Researcher: What is the target, and what is the binder?

Modeller: The target is a toxin of the RelE/ParE family from the bacterium Rothia, the toxin half of a type II toxin-antitoxin system; the sequence may be one domain of it. The binder is a nanobody, numbered sequentially along the chain.

Researcher: Here are the two starting sequences.
Target: MLIEYLNEELRLLAEDSSYKPKRFHPNLVRAYRKKLDIIITAPNEQSLRSFKSLRLEKLQGDRDGQYSIRLDSQFRLILRFKRVEPHKVAVLIEIVDYH
Starting nanobody: DVQLVESGGGLVQPGGSLRLSCAYSGSSFILFDVDWYRQAPGKERELVAGIEARRIPNADSTNYADSVKGRFTISRDSAKNTVYLQMNSLKPEDTAVYYCNAEMADLEGIENYWGQGTQVTVSS

Modelled complex:
């Protein structure tokens, strides 16, 4: 899938090896980048569901129409999917602390 | 179902060269990185060289232990699912069992996989 970033920090974490985030441990940044590689390789949302370690979940309530994937024991990536023919696009929204 | 197989080890004289191969196979996997380690008798396993297969940016990134910089070159042939370690100007202190380690995702998760090792002996 193609990637779209809703905030600049998500793009910097992915694309700029010199970016030093204050609130994310380097291990989280590595996990985020690996999960992006999975998303880029996958043709659509259904293919992502096959990767059990992602723990892809459809969200409800205030995040209806959004999804989460697990980055580690503490953090999740929030995203949604859209179609821009002929492509599927994963829209990256934010990294959230999840208890 | 992921397998790593090292090959290319052997006996070589000091100053000689060897090319190690790490072939990785399996279904529905996404490669993140491959590292070469070595372990000499009575020593701890040490990192020799690494290659990271990134998609953003779409370019491999390499790193080397100080002891092998300028003598060893890691490379990847993605069409063959193989990582190479070209070892030039070999020294007796390079004598070890060499292991490849790959980190990759399959449908079950992200794991590190080890090969069985290949012996490199540098002796006159």
């Amino acid at each position: 899938m193609l990637i779209e970033y809703l905030n600049e920090e998500l793009r910097l974490l992915a694309e700029d090896s010199s970016y030093k985030p204050k609130r994310f441990h380097p291990n989280l940044v590595r996990a985020y980048r690996k999960k992006l590689d999975i998303i880029i390789t996958a043709p659509n949302e259904q293919s992502l569901r096959s990767f059990k370690s992602l723990r892809l979940e459809k969200l409800q309530g205030d995040r209806d129409g959004q999804y989460s994937i697990r980055l580690d024991s503490q953090f999740r990536l929030i995203l949604r999917f859209k179609r821009v023919e002929p492509h599927k696009v994963a829209v990256l929204i934010e990294i959230v602390d999840y208890h | 179902d992921v397998q790593l197989v090292e090959s290319g080890g052997g006996l070589v004289q000091p100053g000689g060269s060897l090319r190690l191969s790490c072939a990785y196979s399996g279904s529905s996997f996404i490669l993140f990185d491959v590292d070469w380690y070595r372990q000499a008798p009575g020593k701890e396993r040490e990192l020799v060289a690494g290659i990271e297969a990134r998609r953003i940016p779409n370019a491999d990134s390499t790193n080397y232990a100080d002891s092998v910089k300028g003598r060893f070159t890691i490379s990847r042939d993605s069409a063959k699912n193989t990582v190479y370690l070209q070892m030039n100007s070999l020294k007796p202190e390079d004598t070890a069992v060499y292991y490849c380690n790959a980190e990759m995702a399959d449908l079950e998760g992200i794991e590190n996989y080890w090969g069985q090792g290949t012996q490199v002996t540098v002796s006159s």

Researcher: What does the site on the target look like?

Modeller: It is mostly helical and chemically mixed. Target residues Arg33 to Thr41 form its centre, with Ala14 and Glu15 to one side and Ser47, Ser50, Phe51, Lys52 and Ser53 to the other. Ile38, Ile40 and Phe51 offer greasy surface. Arg33, Lys34, Lys35 and Lys52 are positive; Glu15 and Asp37 are negative.

Researcher: How does the starting nanobody meet it?

Modeller: With all three CDRs. In CDR1, Ile30 and Phe32 lie against the target's helix around Ile38. In CDR2, Arg54, Arg55 and Ile56 cover Ala14, Arg33, Asp37 and Ile40. In CDR3, Glu103 and Glu108 pair with Lys34 and Lys52, while Leu107 sits on Ser50 and Phe51. All of this is modelled: structures and outcomes alike are calculated, not measured, so any effect on binding mentioned here is a computational prediction.

Researcher: The first round pairs two mutations, Arg55His in CDR2 and Glu103Ser in CDR3. Do they strengthen or weaken binding?

Modeller: They are predicted to weaken it, by a large margin, so the starting design remains the current lead. Arg55 bonds through its backbone to the target's Asp37, forms a salt bridge with it and hydrogen-bonds to Thr41. Glu103 forms a salt bridge with the target's Lys34. With both changed, the model no longer settles on a placement for the nanobody. Losing charge at both places may contribute, but the round cannot say which mutation does the harm.

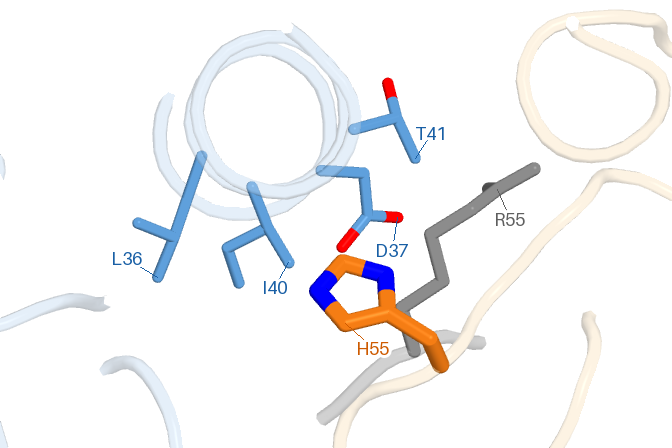
Arg55His in close-up, with the old side chain in gray, the new one in orange and the target's Leu36, Asp37, Ile40 and Thr41 in blue. Dashes in these pictures mark polar contacts in a single prediction; the text goes by what most predictions agree on, which may be fewer bonds.

Researcher: Next is Arg54Ser in CDR2, alone. Good or bad for binding?

Modeller: Bad, according to the prediction, and strongly so; the current lead is unchanged. The Arg54 side chain hydrogen-bonds to the backbone of the target's Ala14 and lies along Arg33, despite the two like charges. The Ser54 variant has no reliable predicted placement. Serine is much shorter, so it probably cannot replace that reach.

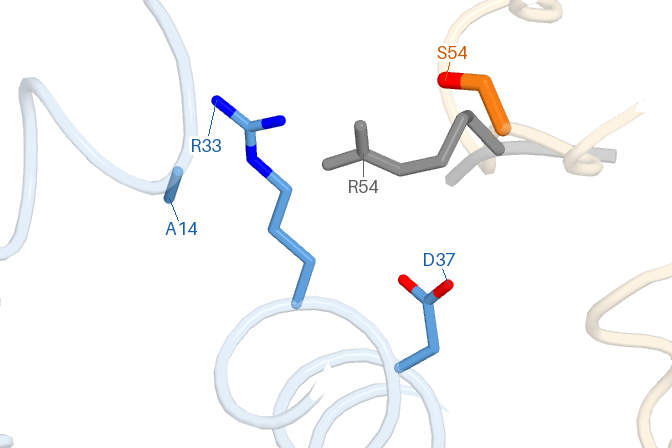
Arg54Ser, shown with the target's Ala14, Arg33 and Asp37.

Researcher: Now Phe32Trp in CDR1. In which direction does it push binding?

Modeller: Downward, and far, in the prediction. The lead keeps Phe32, which rests against the target's Lys34, Asp37 and Ile38. Tryptophan is also aromatic but larger, and the model finds no dependable pose with it. The extra bulk may be more than this spot can take.

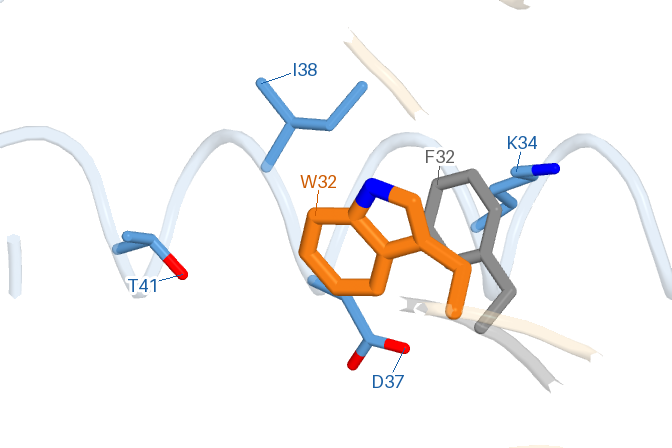
Phe32Trp, shown with the target's Lys34, Asp37, Ile38 and Thr41.

Researcher: The following round is Glu108Gln in CDR3. Does it improve, impair or maintain binding?

Modeller: It likely maintains it: the predicted result is about the same, and the lead keeps Glu108. Glutamate makes a salt bridge with the target's Lys52. Glutamine has no charge, yet it stays against Lys52 and hydrogen-bonds to it. That polar contact may be enough to make up for the lost charge pairing.

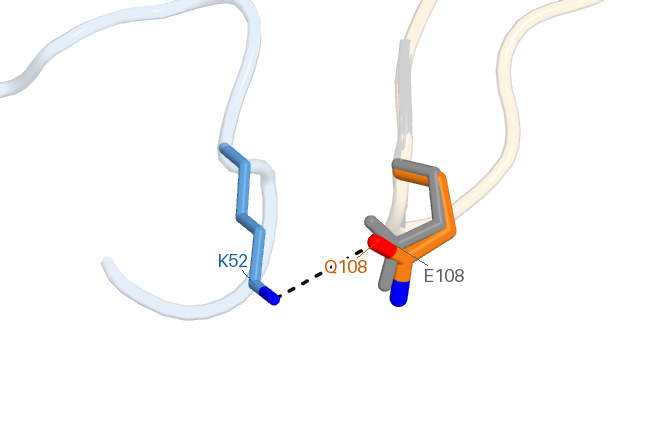
Glu108Gln, shown with the target's Lys52.

Researcher: Then Asp33Ser, in CDR1. Does it strengthen or weaken binding?

Modeller: It is predicted to strengthen it, so Ser33 is carried forward in the current lead. Neither Asp33 nor Ser33 has a steady contact with the target. The one gain listed is elsewhere, where the nanobody's Ile56 now also touches the target's Leu36. The contacts therefore give no direct explanation for the improvement.

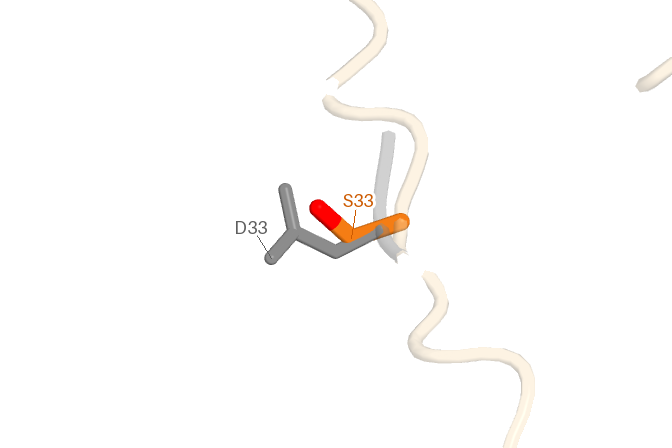
Asp33Ser, with no target residue close enough to be drawn.

Researcher: Arg54Ser comes up again, now in the lead carrying Ser33. Good or bad for binding?

Modeller: Bad, by prediction, and again by a wide margin; Arg54 stays. In this lead, Arg54 still hydrogen-bonds through its side chain to the backbone of the target's Ala14 and sits near the like-charged Arg33. With serine, the predicted placement becomes unreliable once more. The short side chain likely fails for the same reason as before, lack of reach.

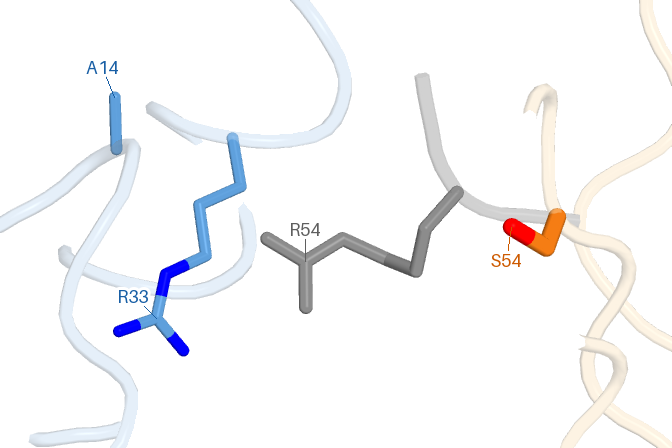
Arg54Ser in the lead with Ser33, shown with the target's Ala14 and Arg33.

Researcher: Gly109Leu in CDR3 is next. Which way does it push binding?

Modeller: Downward in the prediction, though less drastically than the Arg54 change; the lead keeps Gly109. Glycine only grazes the target's Ser53, and leucine makes no steady contact at all. The nanobody's Ile56 also loses its touch on the target's Leu36. Leucine's added bulk may disturb the fit here, but such small contact changes explain little.

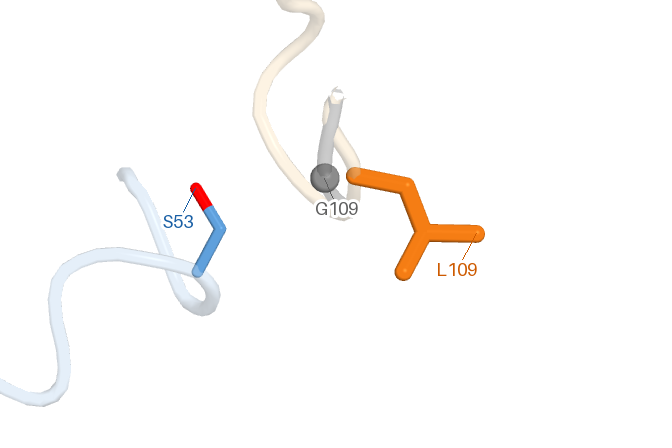
Gly109Leu, shown with the target's Ser53.

Researcher: The next round joins Ser28Arg in CDR1 with Asp106Ile in CDR3. Do they improve, impair or maintain binding?

Modeller: They likely improve it, and both enter the current lead. Ser28 has no steady contact, whereas Arg28 lightly brushes the target's Ser47, Ser50 and Phe51. At position 106, both aspartate and isoleucine only skim Phe51. Meanwhile the nanobody's Glu108 loses its contact and salt bridge with the target's Lys52. The predicted gain comes despite that loss, and the contacts neither explain it nor divide the credit between the two mutations.

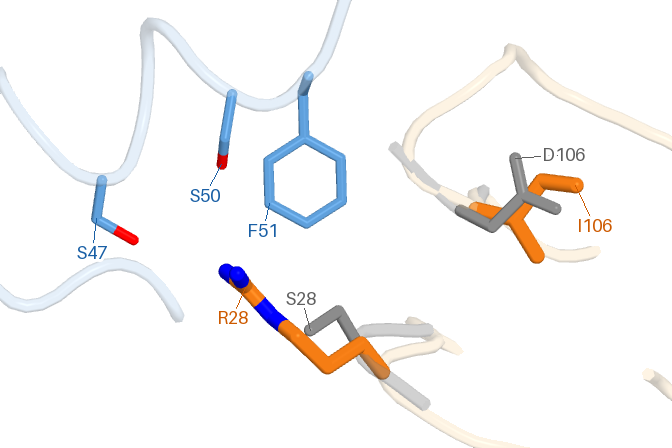
Ser28Arg and Asp106Ile, shown with the target's Ser47, Ser50 and Phe51.

Researcher: Now a subtle one in CDR1, Ile30Leu. Does it strengthen or weaken binding?

Modeller: It is predicted to weaken it, and the drop is large, so Ile30 stays in the lead. Isoleucine touches the target's Ile38, Thr41 and Phe51. Leucine keeps Ile38 and Thr41 and adds Asp37, but loses Phe51. Both side chains are greasy and of similar size, so the difference in shape seems to matter; losing Phe51 may be part of the cost.

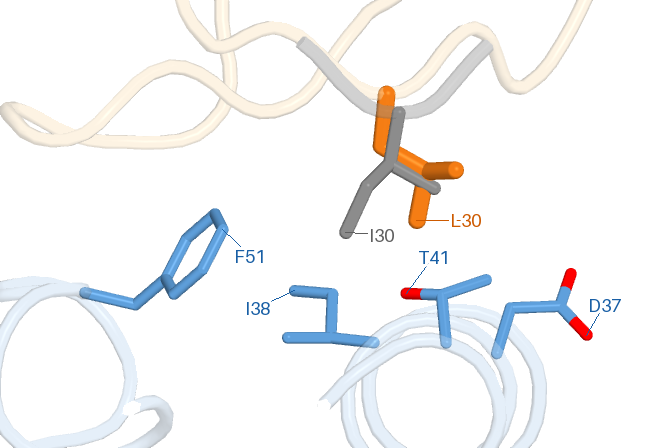
Ile30Leu, shown with the target's Asp37, Ile38, Thr41 and Phe51.

Researcher: Arg54Ser returns, this time with Arg28, Ser33 and Ile106 in place. Good or bad for binding?

Modeller: Bad again in the prediction, and severely; the lead is unchanged. Arg54 holds the backbone of the target's Ala14 through its side chain and lies against Arg33. Serine leaves the model without a trustworthy pose. The result is the same in three different backgrounds, which supports the inference that this position needs a long side chain.

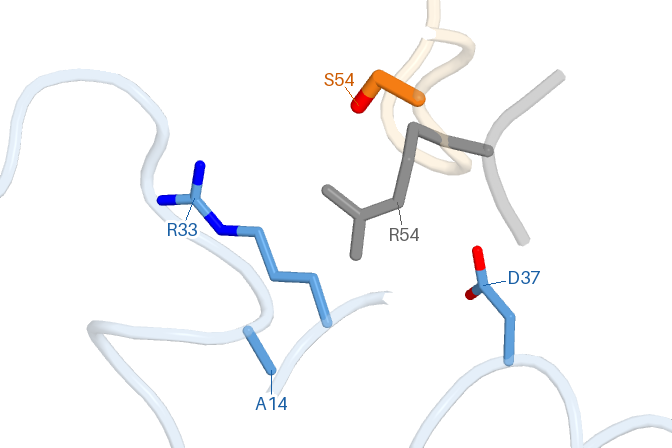
Arg54Ser in the lead with Arg28, Ser33 and Ile106, shown with the target's Ala14, Arg33 and Asp37.

Researcher: Glu103Tyr, in CDR3. In which direction does it push binding?

Modeller: Sharply downward, as predicted, so Glu103 remains. Glutamate forms a salt bridge with the target's Lys34. Tyrosine is bulky and carries no negative charge to offer that lysine, and the predicted placement falls apart. The missing charge is a plausible reason, though the change in size could also matter.

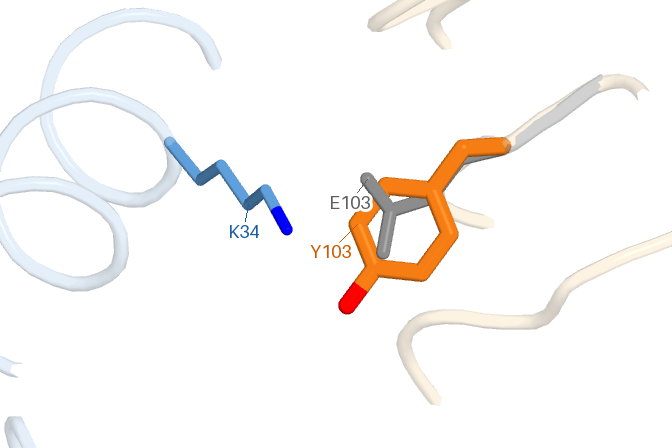
Glu103Tyr, with the variant laid onto the earlier design's pose and the target's Lys34 drawn.

Researcher: Back to CDR1 for Ile30Gln. Does it improve, impair or maintain binding?

Modeller: It likely impairs it, again by a large amount, and the lead keeps Ile30. That isoleucine sits against the target's Ile38, Thr41 and Phe51. Glutamine is polar, and no firm pose emerges with it. A polar side chain is probably a poor match for a contact that is largely greasy.

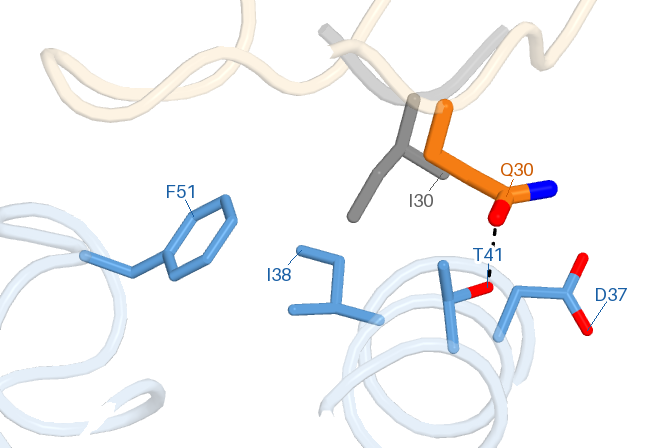
Ile30Gln, shown with the target's Asp37, Ile38, Thr41 and Phe51.

Researcher: Leu107Arg in CDR3 follows. Does it strengthen or weaken binding?

Modeller: It is predicted to weaken it, plainly but not drastically; Leu107 stays. Leucine covers the target's Ser50 and Phe51, and its backbone bonds to the backbone of Lys52. Arginine keeps the backbone bond but gives up the other two contacts, and its positive charge lies close to that of Lys52. Lost greasy contact and like-charge repulsion together offer a reasonable explanation.

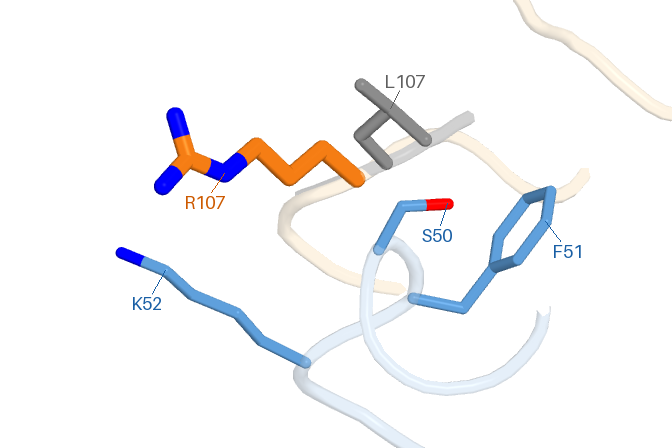
Leu107Arg, shown with the target's Ser50, Phe51 and Lys52.

Researcher: Next, Arg55Thr in CDR2. Good or bad for binding?

Modeller: Good, by prediction, and Thr55 joins the current lead. In the lead before this round, Arg55 touches the target's Asp37 and Ile40, bonds to Asp37 through its backbone and hydrogen-bonds to Thr41. Threonine gives up Ile40 and Thr41, but keeps the backbone bond and adds a side-chain hydrogen bond to Asp37. The nanobody's neighbouring Arg54 now reaches Asp37 too. A small polar side chain may serve here by leaving Arg54 more access to that acid.

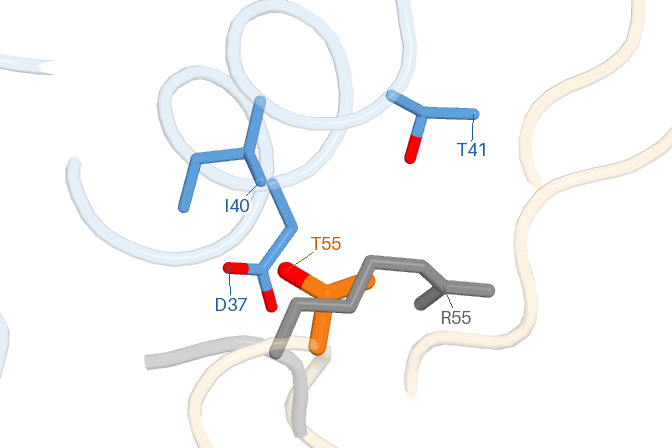
Arg55Thr, shown with the target's Asp37, Ile40 and Thr41.

Researcher: Two mutations together now, Arg54Val in CDR2 and Gly109Ala in CDR3. Which way do they push binding?

Modeller: Far downward in the prediction, and neither is kept. In this lead, Arg54 forms a salt bridge with the target's Asp37 as well as its bond to the Ala14 backbone. Gly109 just grazes Ser53. The double variant has no dependable pose. Valine can offer neither charge nor a hydrogen bond from its side chain, which may well matter, but this round does not separate it from Gly109Ala.

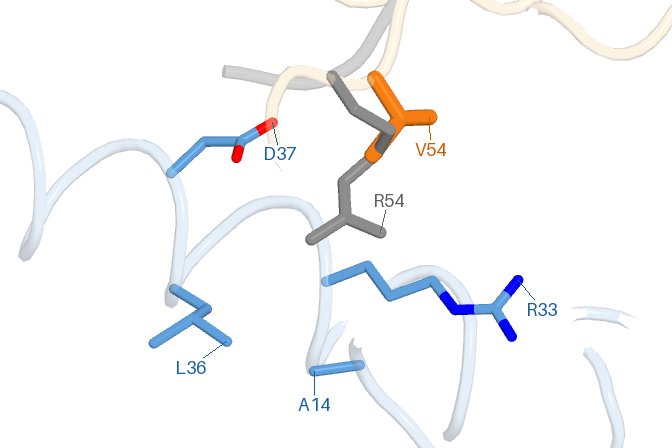
Arg54Val, shown with the target's Ala14, Arg33, Leu36 and Asp37.

Researcher: And Ile30Thr with Phe32Ile, both in CDR1. Do they improve, impair or maintain binding?

Modeller: They likely impair it, heavily, and the lead stands. Ile30 touches the target's Thr41 and Phe51, while Phe32 covers Lys34 and Ile38. Changing both leaves no credible placement. The pair gives up greasy surface at one position and an aromatic ring at the other, a likely cost, though the share of each is unknown.

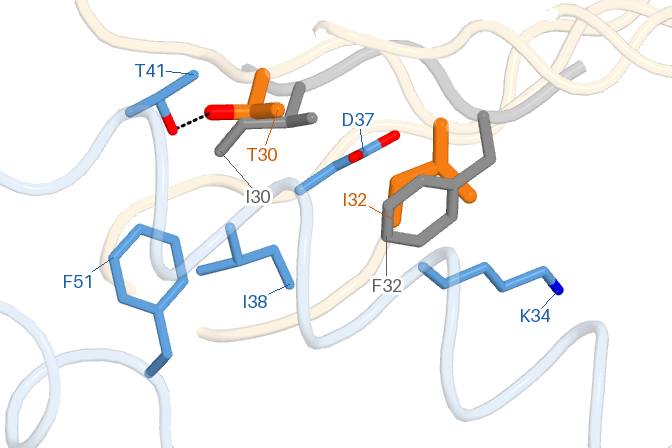
Ile30Thr and Phe32Ile, shown with the target's Lys34, Asp37, Ile38, Thr41 and Phe51.

Researcher: That was the last round. Which design comes out best?

Modeller: The lead with Ser28Arg, Asp33Ser, Arg55Thr and Asp106Ile. It is predicted to bind far better than the starting nanobody, with a confident modelled interface, though whether it really binds is unknown.
Final nanobody: DVQLVESGGGLVQPGGSLRLSCAYSGSRFILFSVDWYRQAPGKERELVAGIEARTIPNADSTNYADSVKGRFTISRDSAKNTVYLQMNSLKPEDTAVYYCNAEMAILEGIENYWGQGTQVTVSS

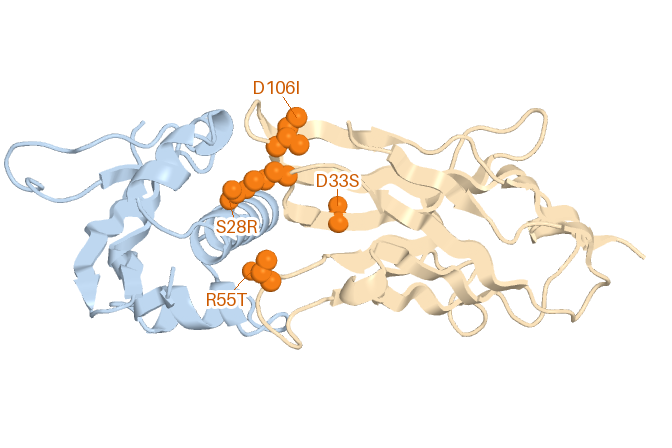
The whole final complex, with the target in pale blue, the nanobody in pale orange and the side chains that differ from the start as orange spheres.

Researcher: So what does this target want from a binder?

Modeller: The predictions favor a greasy, well-shaped CDR1. Position 30 favors isoleucine, set against the target's Thr41 and Phe51; leucine and glutamine both fare much worse. Position 32 favors phenylalanine against Lys34 and Ile38, and tryptophan appears too large. Isoleucine there was tried only alongside Ile30Thr, so its own effect is open.

Researcher: And in CDR2 and CDR3?

Modeller: Position 54 favors a long, positive arginine that reaches the target's Ala14 backbone and Asp37; serine fails every time. Next to it, small, polar Thr55 is favored over arginine, while histidine was never tested alone. In CDR3, position 103 favors a negative side chain facing Lys34, and position 107 a greasy one over Ser50 and Phe51. Position 108 is more tolerant, since glutamine does about as well as glutamate.

Researcher: What should be avoided?

Modeller: The predictions disfavor positive charge at position 107, beside the target's Lys52, and a bulky leucine at position 109. They favor losing Asp33, and favor Arg28 and Ile106 as a pair, but the contacts don't show why, so those lessons are less certain to carry over to another binder.